User: The target is the cell shape determination protein CcmA from Arenimonas.

Target sequence: MLGSKKNKLSANGTDRIETLIGPQVVIRGDLQFSGGLYIEGKVYGKVIAGEGADSLLTLAPGGLIEGAIQAPKAVISGQLLGDLHSSERVELTETARIQGNVHYRLLEITAGAAVSGQLIHDQAV

Starting minibinder sequence: MEVEFSVDKDASEEEIKEYKFEFDGHKFLAKVRAVLSKKNEKSILARLDPDADGFAFNGTFSKVKEKDGKLVATLSLSSN

Reply: Every structure and binding outcome here comes from computational prediction, not from measurement.

User: In the first trial, does editing the binder's Leu45 to Asn and Asn58 to Ser do anything to predicted binding?

Reply: Not really, the prediction is neutral, so the starting design remains the parent, the best design so far. Leu45 rests against target Glu108, whereas Asn45 hydrogen-bonds to target Thr110. Ser58 turns a faint contact into a hydrogen bond with the target's Gly117 backbone, while binder Asp53 loses its bond to target Ala124. These exchanges may cancel out.

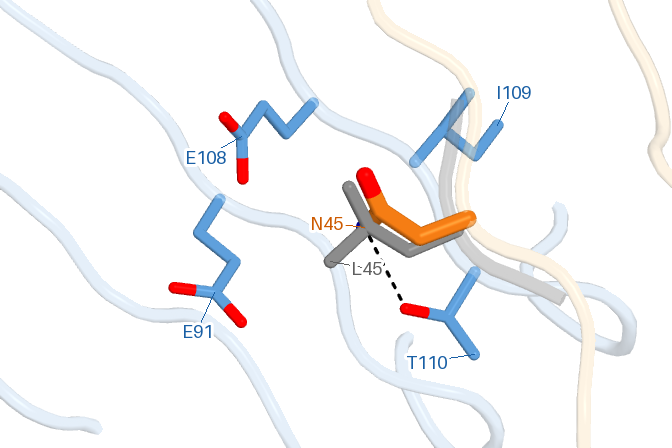
Leu45 to Asn, with the old side chain gray, the new one orange and target Glu91, Glu108, Ile109 and Thr110 blue. The close-ups each come from a single predicted structure, whose polar contacts are dashed; the text follows the consensus of the predictions, so the two can differ.

User: Is predicted binding diminished in the Leu36 to Glu variant?

Reply: No, it is predicted to be enhanced, and this becomes the parent. The contacts don't explain why. Neither side chain, on the binder's third strand, steadily touches the target, and hydrogen bonds from binder Lys38 to target Glu94 and binder Asp53 to target Ala124 actually disappear.

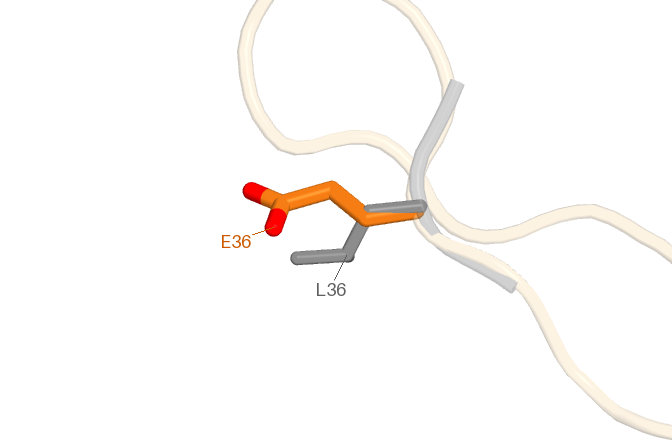
Leu36 to Glu, with no target residue close enough to draw.

User: Do Arg33 to Ala and Asn58 to Asp make this a weaker binder?

Reply: Yes, weaker in the prediction, so both are dropped. Arg33 grazes target Glu108, and Ala33 grazes target Leu9 instead. In this parent Asn58 hydrogen-bonds to the target's Gly117 backbone, a bond that Asp58 lacks. Losing the amide donor could matter, as could making the binder more negative near an acidic target residue.

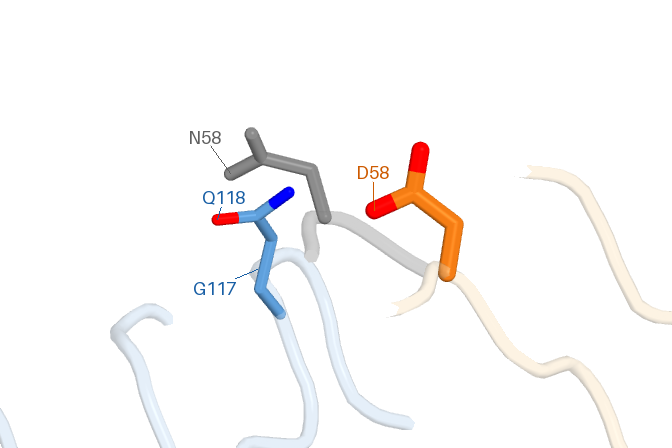
Asn58 to Asp, beside target Gly117 and Gln118.

User: Can I order Leu45 to His, Leu48 to Phe and Phe57 to Ile without worrying about losing binding?

Reply: No, predicted binding drops sharply, and the parent stays. His45 adds a hydrogen bond to target Glu108, and Phe48 packs against target Ile109. But Ile57, though still against target Leu119, loses the backbone pairing Phe57 has there, and binder Gly54 and Phe55 lose theirs with target His121. The binder's fifth strand seems to be peeling away, though no single edit can be blamed.

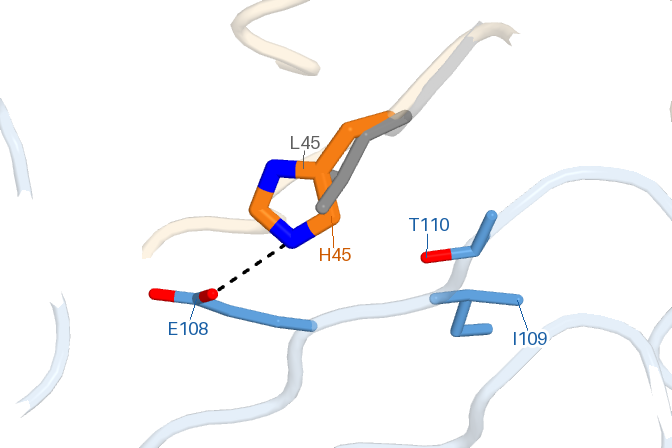
Leu45 to His near target Glu108, Ile109 and Thr110, with the old binder laid onto the new pose.

User: What verdict would you give Ala34 to Leu with Phe57 to Tyr?

Reply: Favourable: predicted binding goes up, and both edits enter the parent. Position 34 has no steady target contact either way. Tyr57 retains the packing and backbone pairing with target Leu119, and its hydroxyl can now hydrogen-bond to target Tyr104. Adding a polar contact while keeping the ring is a plausible explanation, although Leu34 may contribute through the binder's own fold.

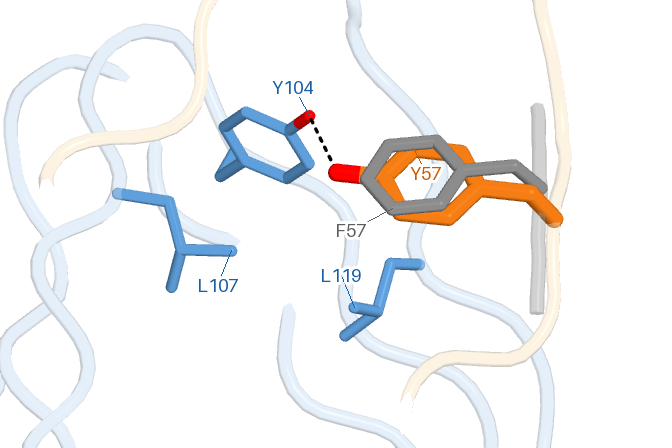
Phe57 to Tyr, among target Tyr104, Leu107 and Leu119.

User: Is predicted binding preserved in the Lys39 to Asp variant?

Reply: Yes, the prediction is essentially unchanged, and the parent keeps Lys39. Neither residue in this binder loop makes lasting contact with the target, which probably explains why reversing the charge matters so little.

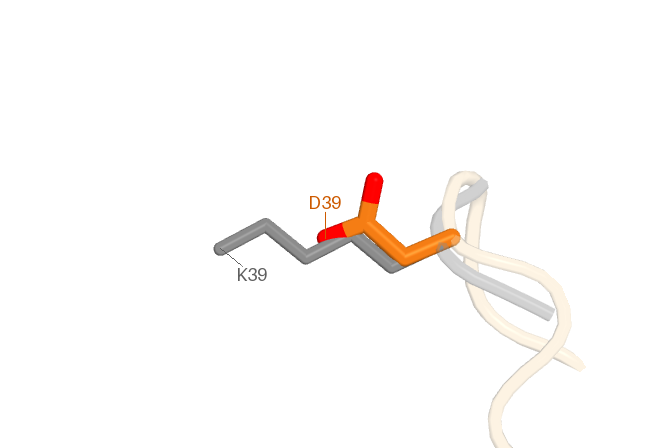
Lys39 to Asp, with no target residue within drawing range.

User: Do Arg33 to Asp and Tyr57 to Arg do anything to binding?

Reply: Yes, they greatly weaken it in the prediction and are discarded. Asp33 gives up light contacts with target Lys8 and Glu108. Arg57 loses the tyrosine's hold on target Tyr104 and Leu119, only brushing target Gly117 and Gln118. Binder Ala56 now pairs with target Leu119, and binder Phe55 no longer pairs with target His121. The strand appears to slip out of register, perhaps because a charged side chain suits the ring's greasy site poorly.

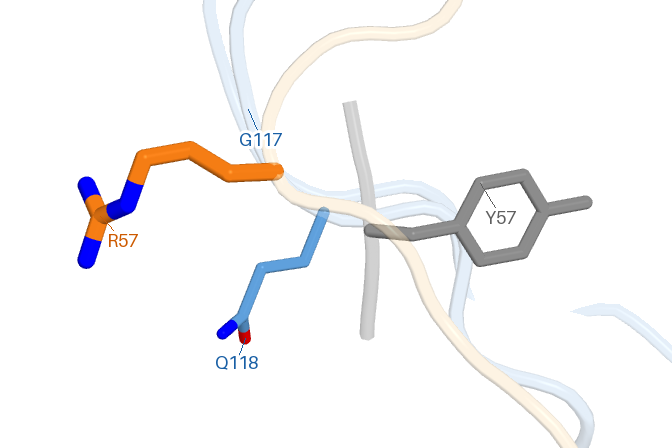
Tyr57 to Arg near target Gly117 and Gln118, with the old binder laid onto the new pose.

User: Is binding diminished with Pro50 to Val and Thr60 to Asn?

Reply: No, the modelled binding is enhanced, making this the new parent. Val50 lies against target His121 just as the proline does, and Asn60 lightly touches target Ala114 and Val115, where Thr60 has no steady contact. Valine suits a strand better than proline and restores a backbone NH, which may help at the end of the binder's fourth strand, but the edits aren't separated.

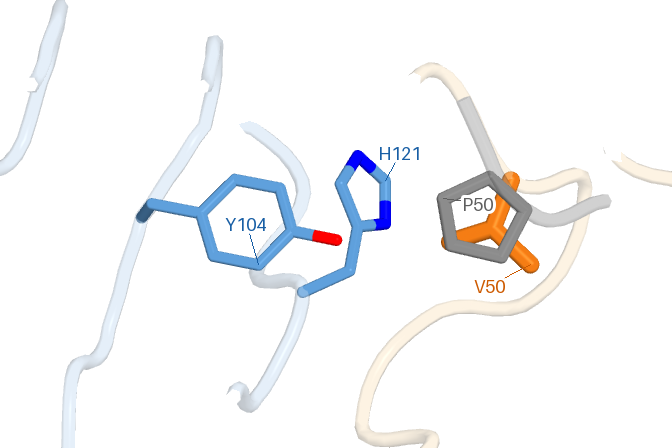
Pro50 to Val, beside target Tyr104 and His121.

User: Do Ala46 to Glu and Ala52 to Leu make it a weaker binder?

Reply: Yes, far weaker by prediction, so the parent stands. Ala46, on the fourth strand, pairs its backbone with target Ile109, and the backbone of Ala52, in the following loop, hydrogen-bonds to target His121. The variant has no reliably predicted placement on the target, so its contacts can't be read. Either larger side chain might obstruct the close approach these bonds need.

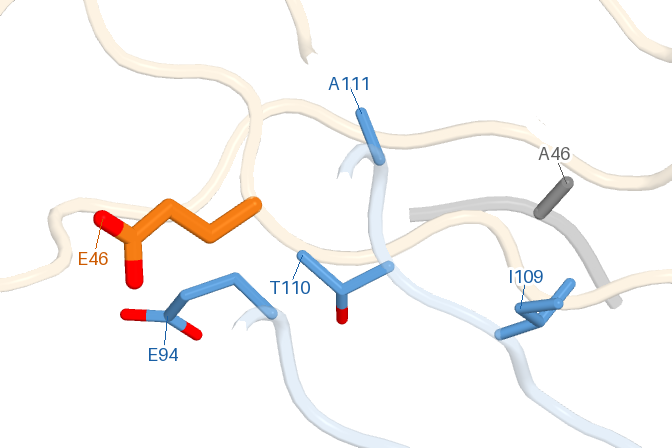
Ala46 to Glu near target Glu94, Ile109, Thr110 and Ala111, with the variant laid onto the earlier design's pose.

User: Can I order Ala46 to Phe, Tyr57 to Leu and Phe61 to Gln without risking binding?

Reply: No, binding is expected to fall steeply, and none is kept. The way the variant docks is uncertain. In the parent, Phe61 covers target Ile109, Thr110 and Ala111 and pairs its backbone with target Gly112, while Tyr57 engages target Tyr104 and Leu119. Removing both rings and adding bulk opposite target Ile109 at position 46 could each do harm.

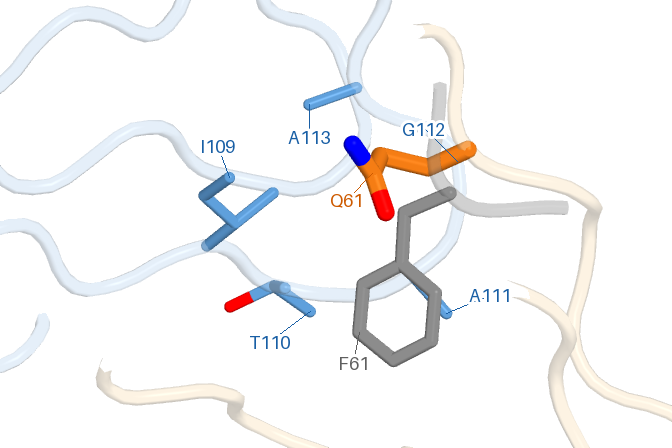
Phe61 to Gln, beside target Ile109, Thr110, Ala111, Gly112 and Ala113.

User: What is your verdict on Ala46 to Arg with Ala52 to Ser?

Reply: Strongly unfavourable: predicted binding goes far down, and the parent is unchanged. Again no dependable complex emerges to compare with the alanines' bonds to target Ile109 and His121. Serine is a modest change, so suspicion falls on position 46. Acidic, aromatic and basic replacements there all accompany large losses, suggesting a problem of size more than charge.

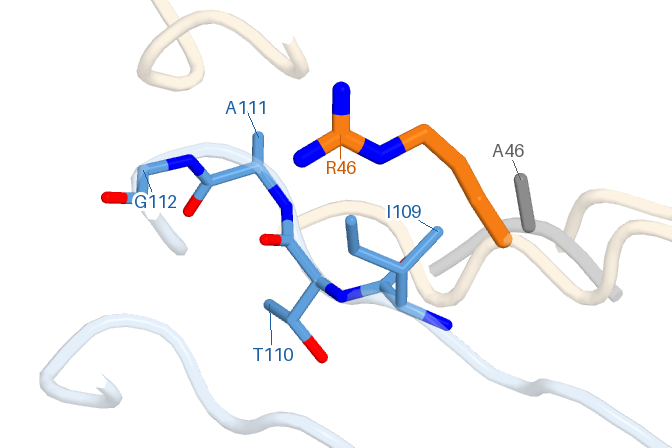
Ala46 to Arg near target Ile109, Thr110, Ala111 and Gly112, with the variant laid onto the earlier design's pose.

User: Is binding preserved in the Asn58 to His variant?

Reply: Yes, it is essentially preserved in the prediction, and Asn58 stays. His58 trades the hydrogen bond to the target's Gly117 backbone for packing against target Gly117 and Gln118. Binder Arg47 gains a salt bridge with target Glu108 but also nears the like-charged target Arg89. The asparagine's bond thus seems replaceable.

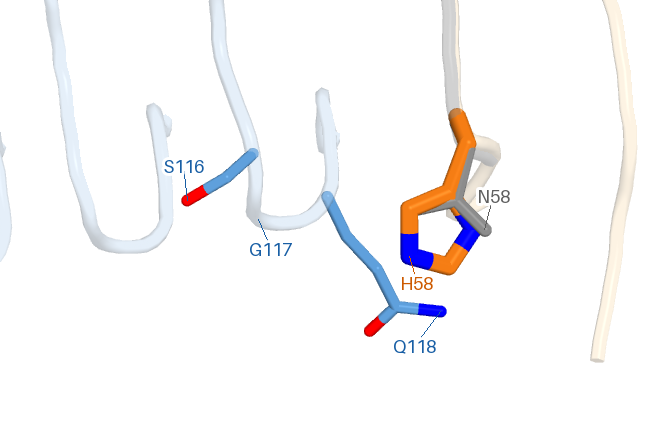
Asn58 to His, beside target Ser116, Gly117 and Gln118.

User: Do Ala46 to Glu and Ala56 to Asn do anything to binding?

Reply: Yes, they weaken predicted binding severely and are not carried forward. In the parent, Ala56 nestles against target Gln118 and Ile120 and Ala46 pairs with target Ile109, but the variant finds no trustworthy binding position. Asn56 may contribute, yet the recurring feature is a larger residue at 46, even with binder Ala52 untouched.

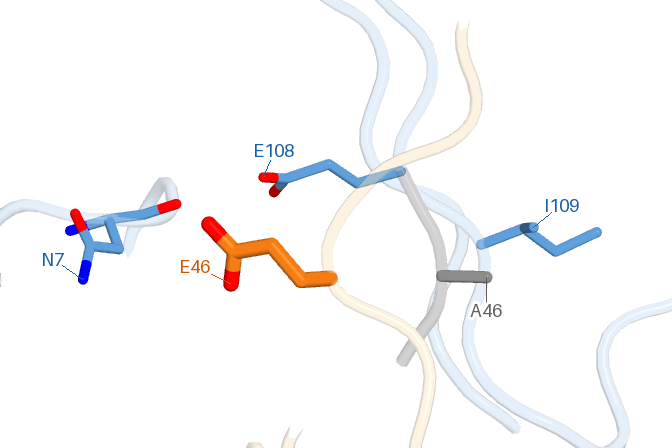
Ala46 to Glu near target Asn7, Glu108 and Ile109, with the variant laid onto the earlier design's pose.

User: Is predicted binding diminished by Asp53 to Thr?

Reply: No, it is computed to be undiminished, though no better, so the parent keeps Asp53. This loop residue hydrogen-bonds to the target's Gln123 backbone but sits near the negative target Asp122. Threonine packs against both, shedding the repulsion along with the bond, which may be an even trade.

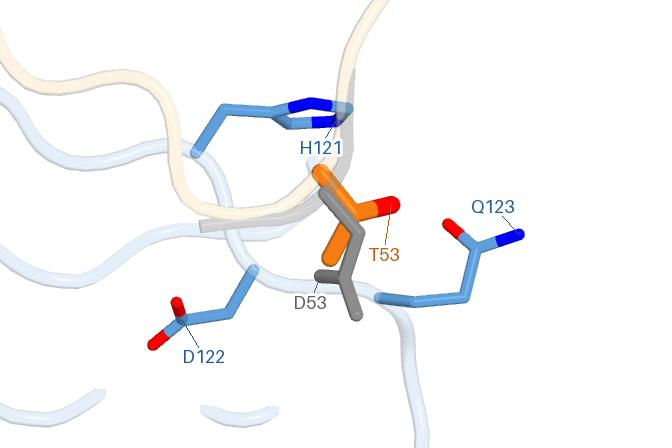
Asp53 to Thr, beside target His121, Asp122 and Gln123.

User: Does Lys38 to Ala make this a weaker binder?

Reply: No, predicted binding is about the same, and the edit is left out. Lysine and alanine alike only skim target Glu94, so the positive charge apparently contributes little here.

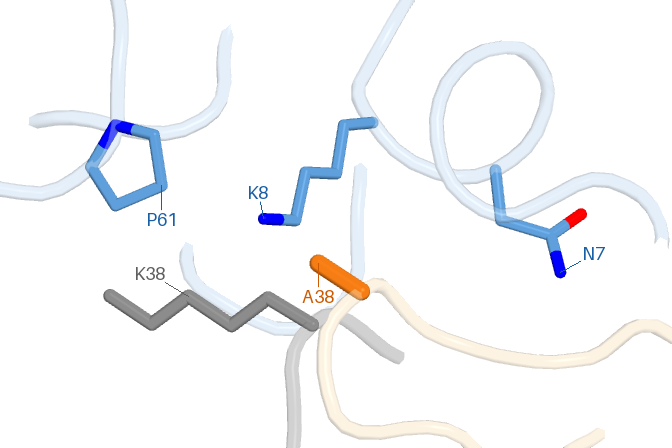
Lys38 to Ala, with target Asn7, Lys8 and Pro61.

User: Can I order Arg47 to Lys, Gly54 to Ile and Ala73 to Gly without worrying about binding?

Reply: Yes, binding is predicted to improve, and all three join the parent. Lys47 stays against target Glu108 but leaves target Leu106. Ile54 loses the glycine's backbone pairing with target His121, and Gly73 loses a faint touch on target Ala111. Binder Ala56 comes off target Gln118, while binder Asp53 swaps its earlier contacts with target Gln123 for backbone pairing. Isoleucine might stiffen the strand, but these mostly lost contacts don't readily explain the gain.

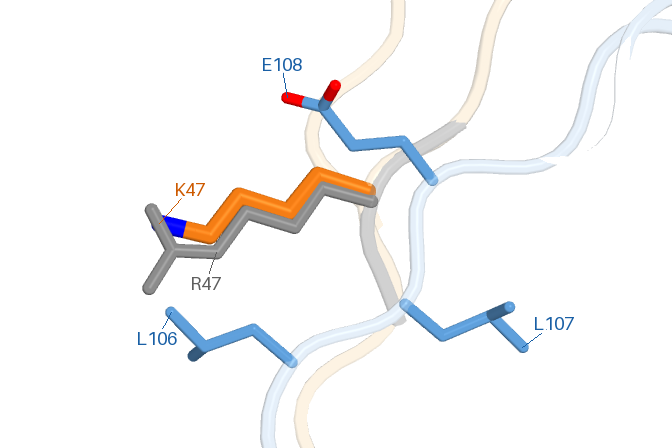
Arg47 to Lys, beside target Leu106, Leu107 and Glu108.

User: What verdict would you give Lys38 to Arg with Leu45 to Lys?

Reply: Neutral: predicted binding is flat, so the parent stays. Arg38 only skims target Glu94, as the lysine does. Lys45 keeps the packing on target Glu108 and adds a salt bridge to target Glu91. Binder Glu41 is no longer close to the like-charged target Glu94, but binder Tyr57 stops packing on target Tyr104. That may offset the gains, and surface salt bridges often add little because water competes for the charges.

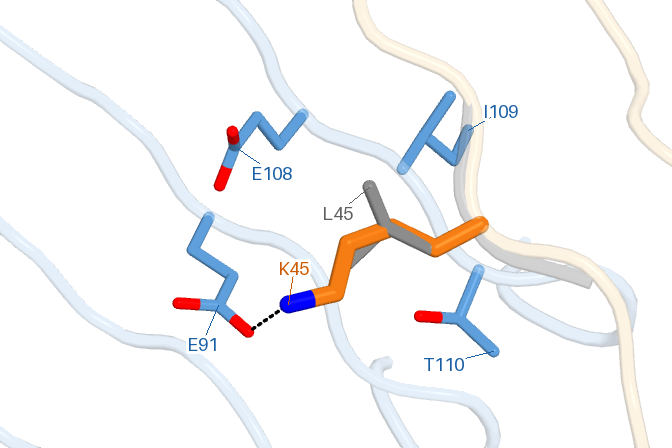
Leu45 to Lys, beside target Glu91, Glu108, Ile109 and Thr110.

User: Is binding preserved with Leu48 to Phe and Ala56 to Gly?

Reply: No, predicted binding is much reduced, and both are dropped. Phe48 keeps the leucine's backbone pairing with target Leu107 and its packing on target Ile109. Gly56 loses the methyl group that rests on target Ile120, and glycine may also loosen the strand. Still, both variants containing Phe48 fare much worse, so crowding by that ring is possible too.

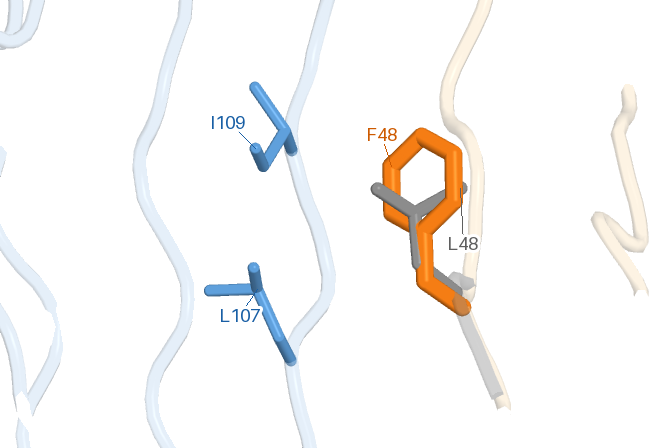
Leu48 to Phe, beside target Leu107 and Ile109.

User: Which design is best overall, and what does this target want from a binder?

Reply: The best comes from the sixteenth trial, with a confidently modelled interface and far better predicted binding than the start. It carries Ala34 to Leu, Leu36 to Glu, Arg47 to Lys, Pro50 to Val, Gly54 to Ile, Phe57 to Tyr, Thr60 to Asn and Ala73 to Gly.

Its sequence: MEVEFSVDKDASEEEIKEYKFEFDGHKFLAKVRLVESKKNEKSILAKLDVDADIFAYNGNFSKVKEKDGKLVGTLSLSSN

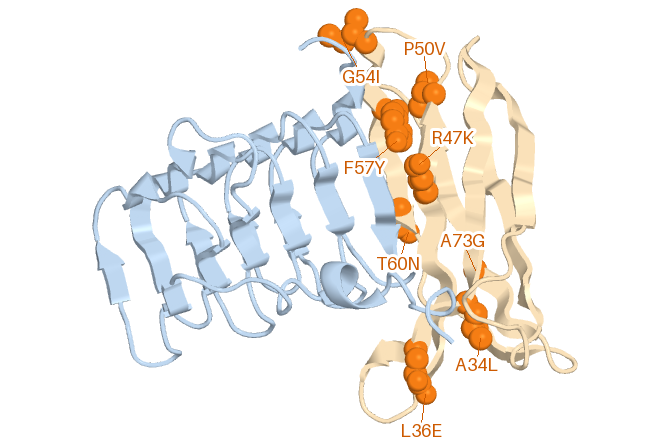
The whole final complex, with the target pale blue, the binder pale orange and side chains that differ from the start as orange spheres.

Above all, the predictions favour backbone pairing along two target strands. Binder Ile44, Ala46 and Leu48 pair with target Ala111, Ile109 and Leu107, while binder Phe55, Tyr57 and Phe61 pair with target His121, Leu119 and Gly112.

For the binder's side chains, they favour an aromatic ring at 57, with tyrosine reaching target Tyr104 as well as Leu119. They also favour keeping phenylalanine at 61 over target Ile109 to Ala111, leucine at 48 against target Ile109, and small alanines at 46 and 56. Valine at 50 sits well against target His121. Binder positions 38, 39, 45, 53 and 58 tolerate some substitutions, and new polar contacts at 45 and 58 bring no predicted gain.

The predictions argue against enlarging binder residue 46, removing the ring at 57, or placing phenylalanine at 48 or glycine at 56. Each of these appears only alongside other edits, so these cautions are inferences.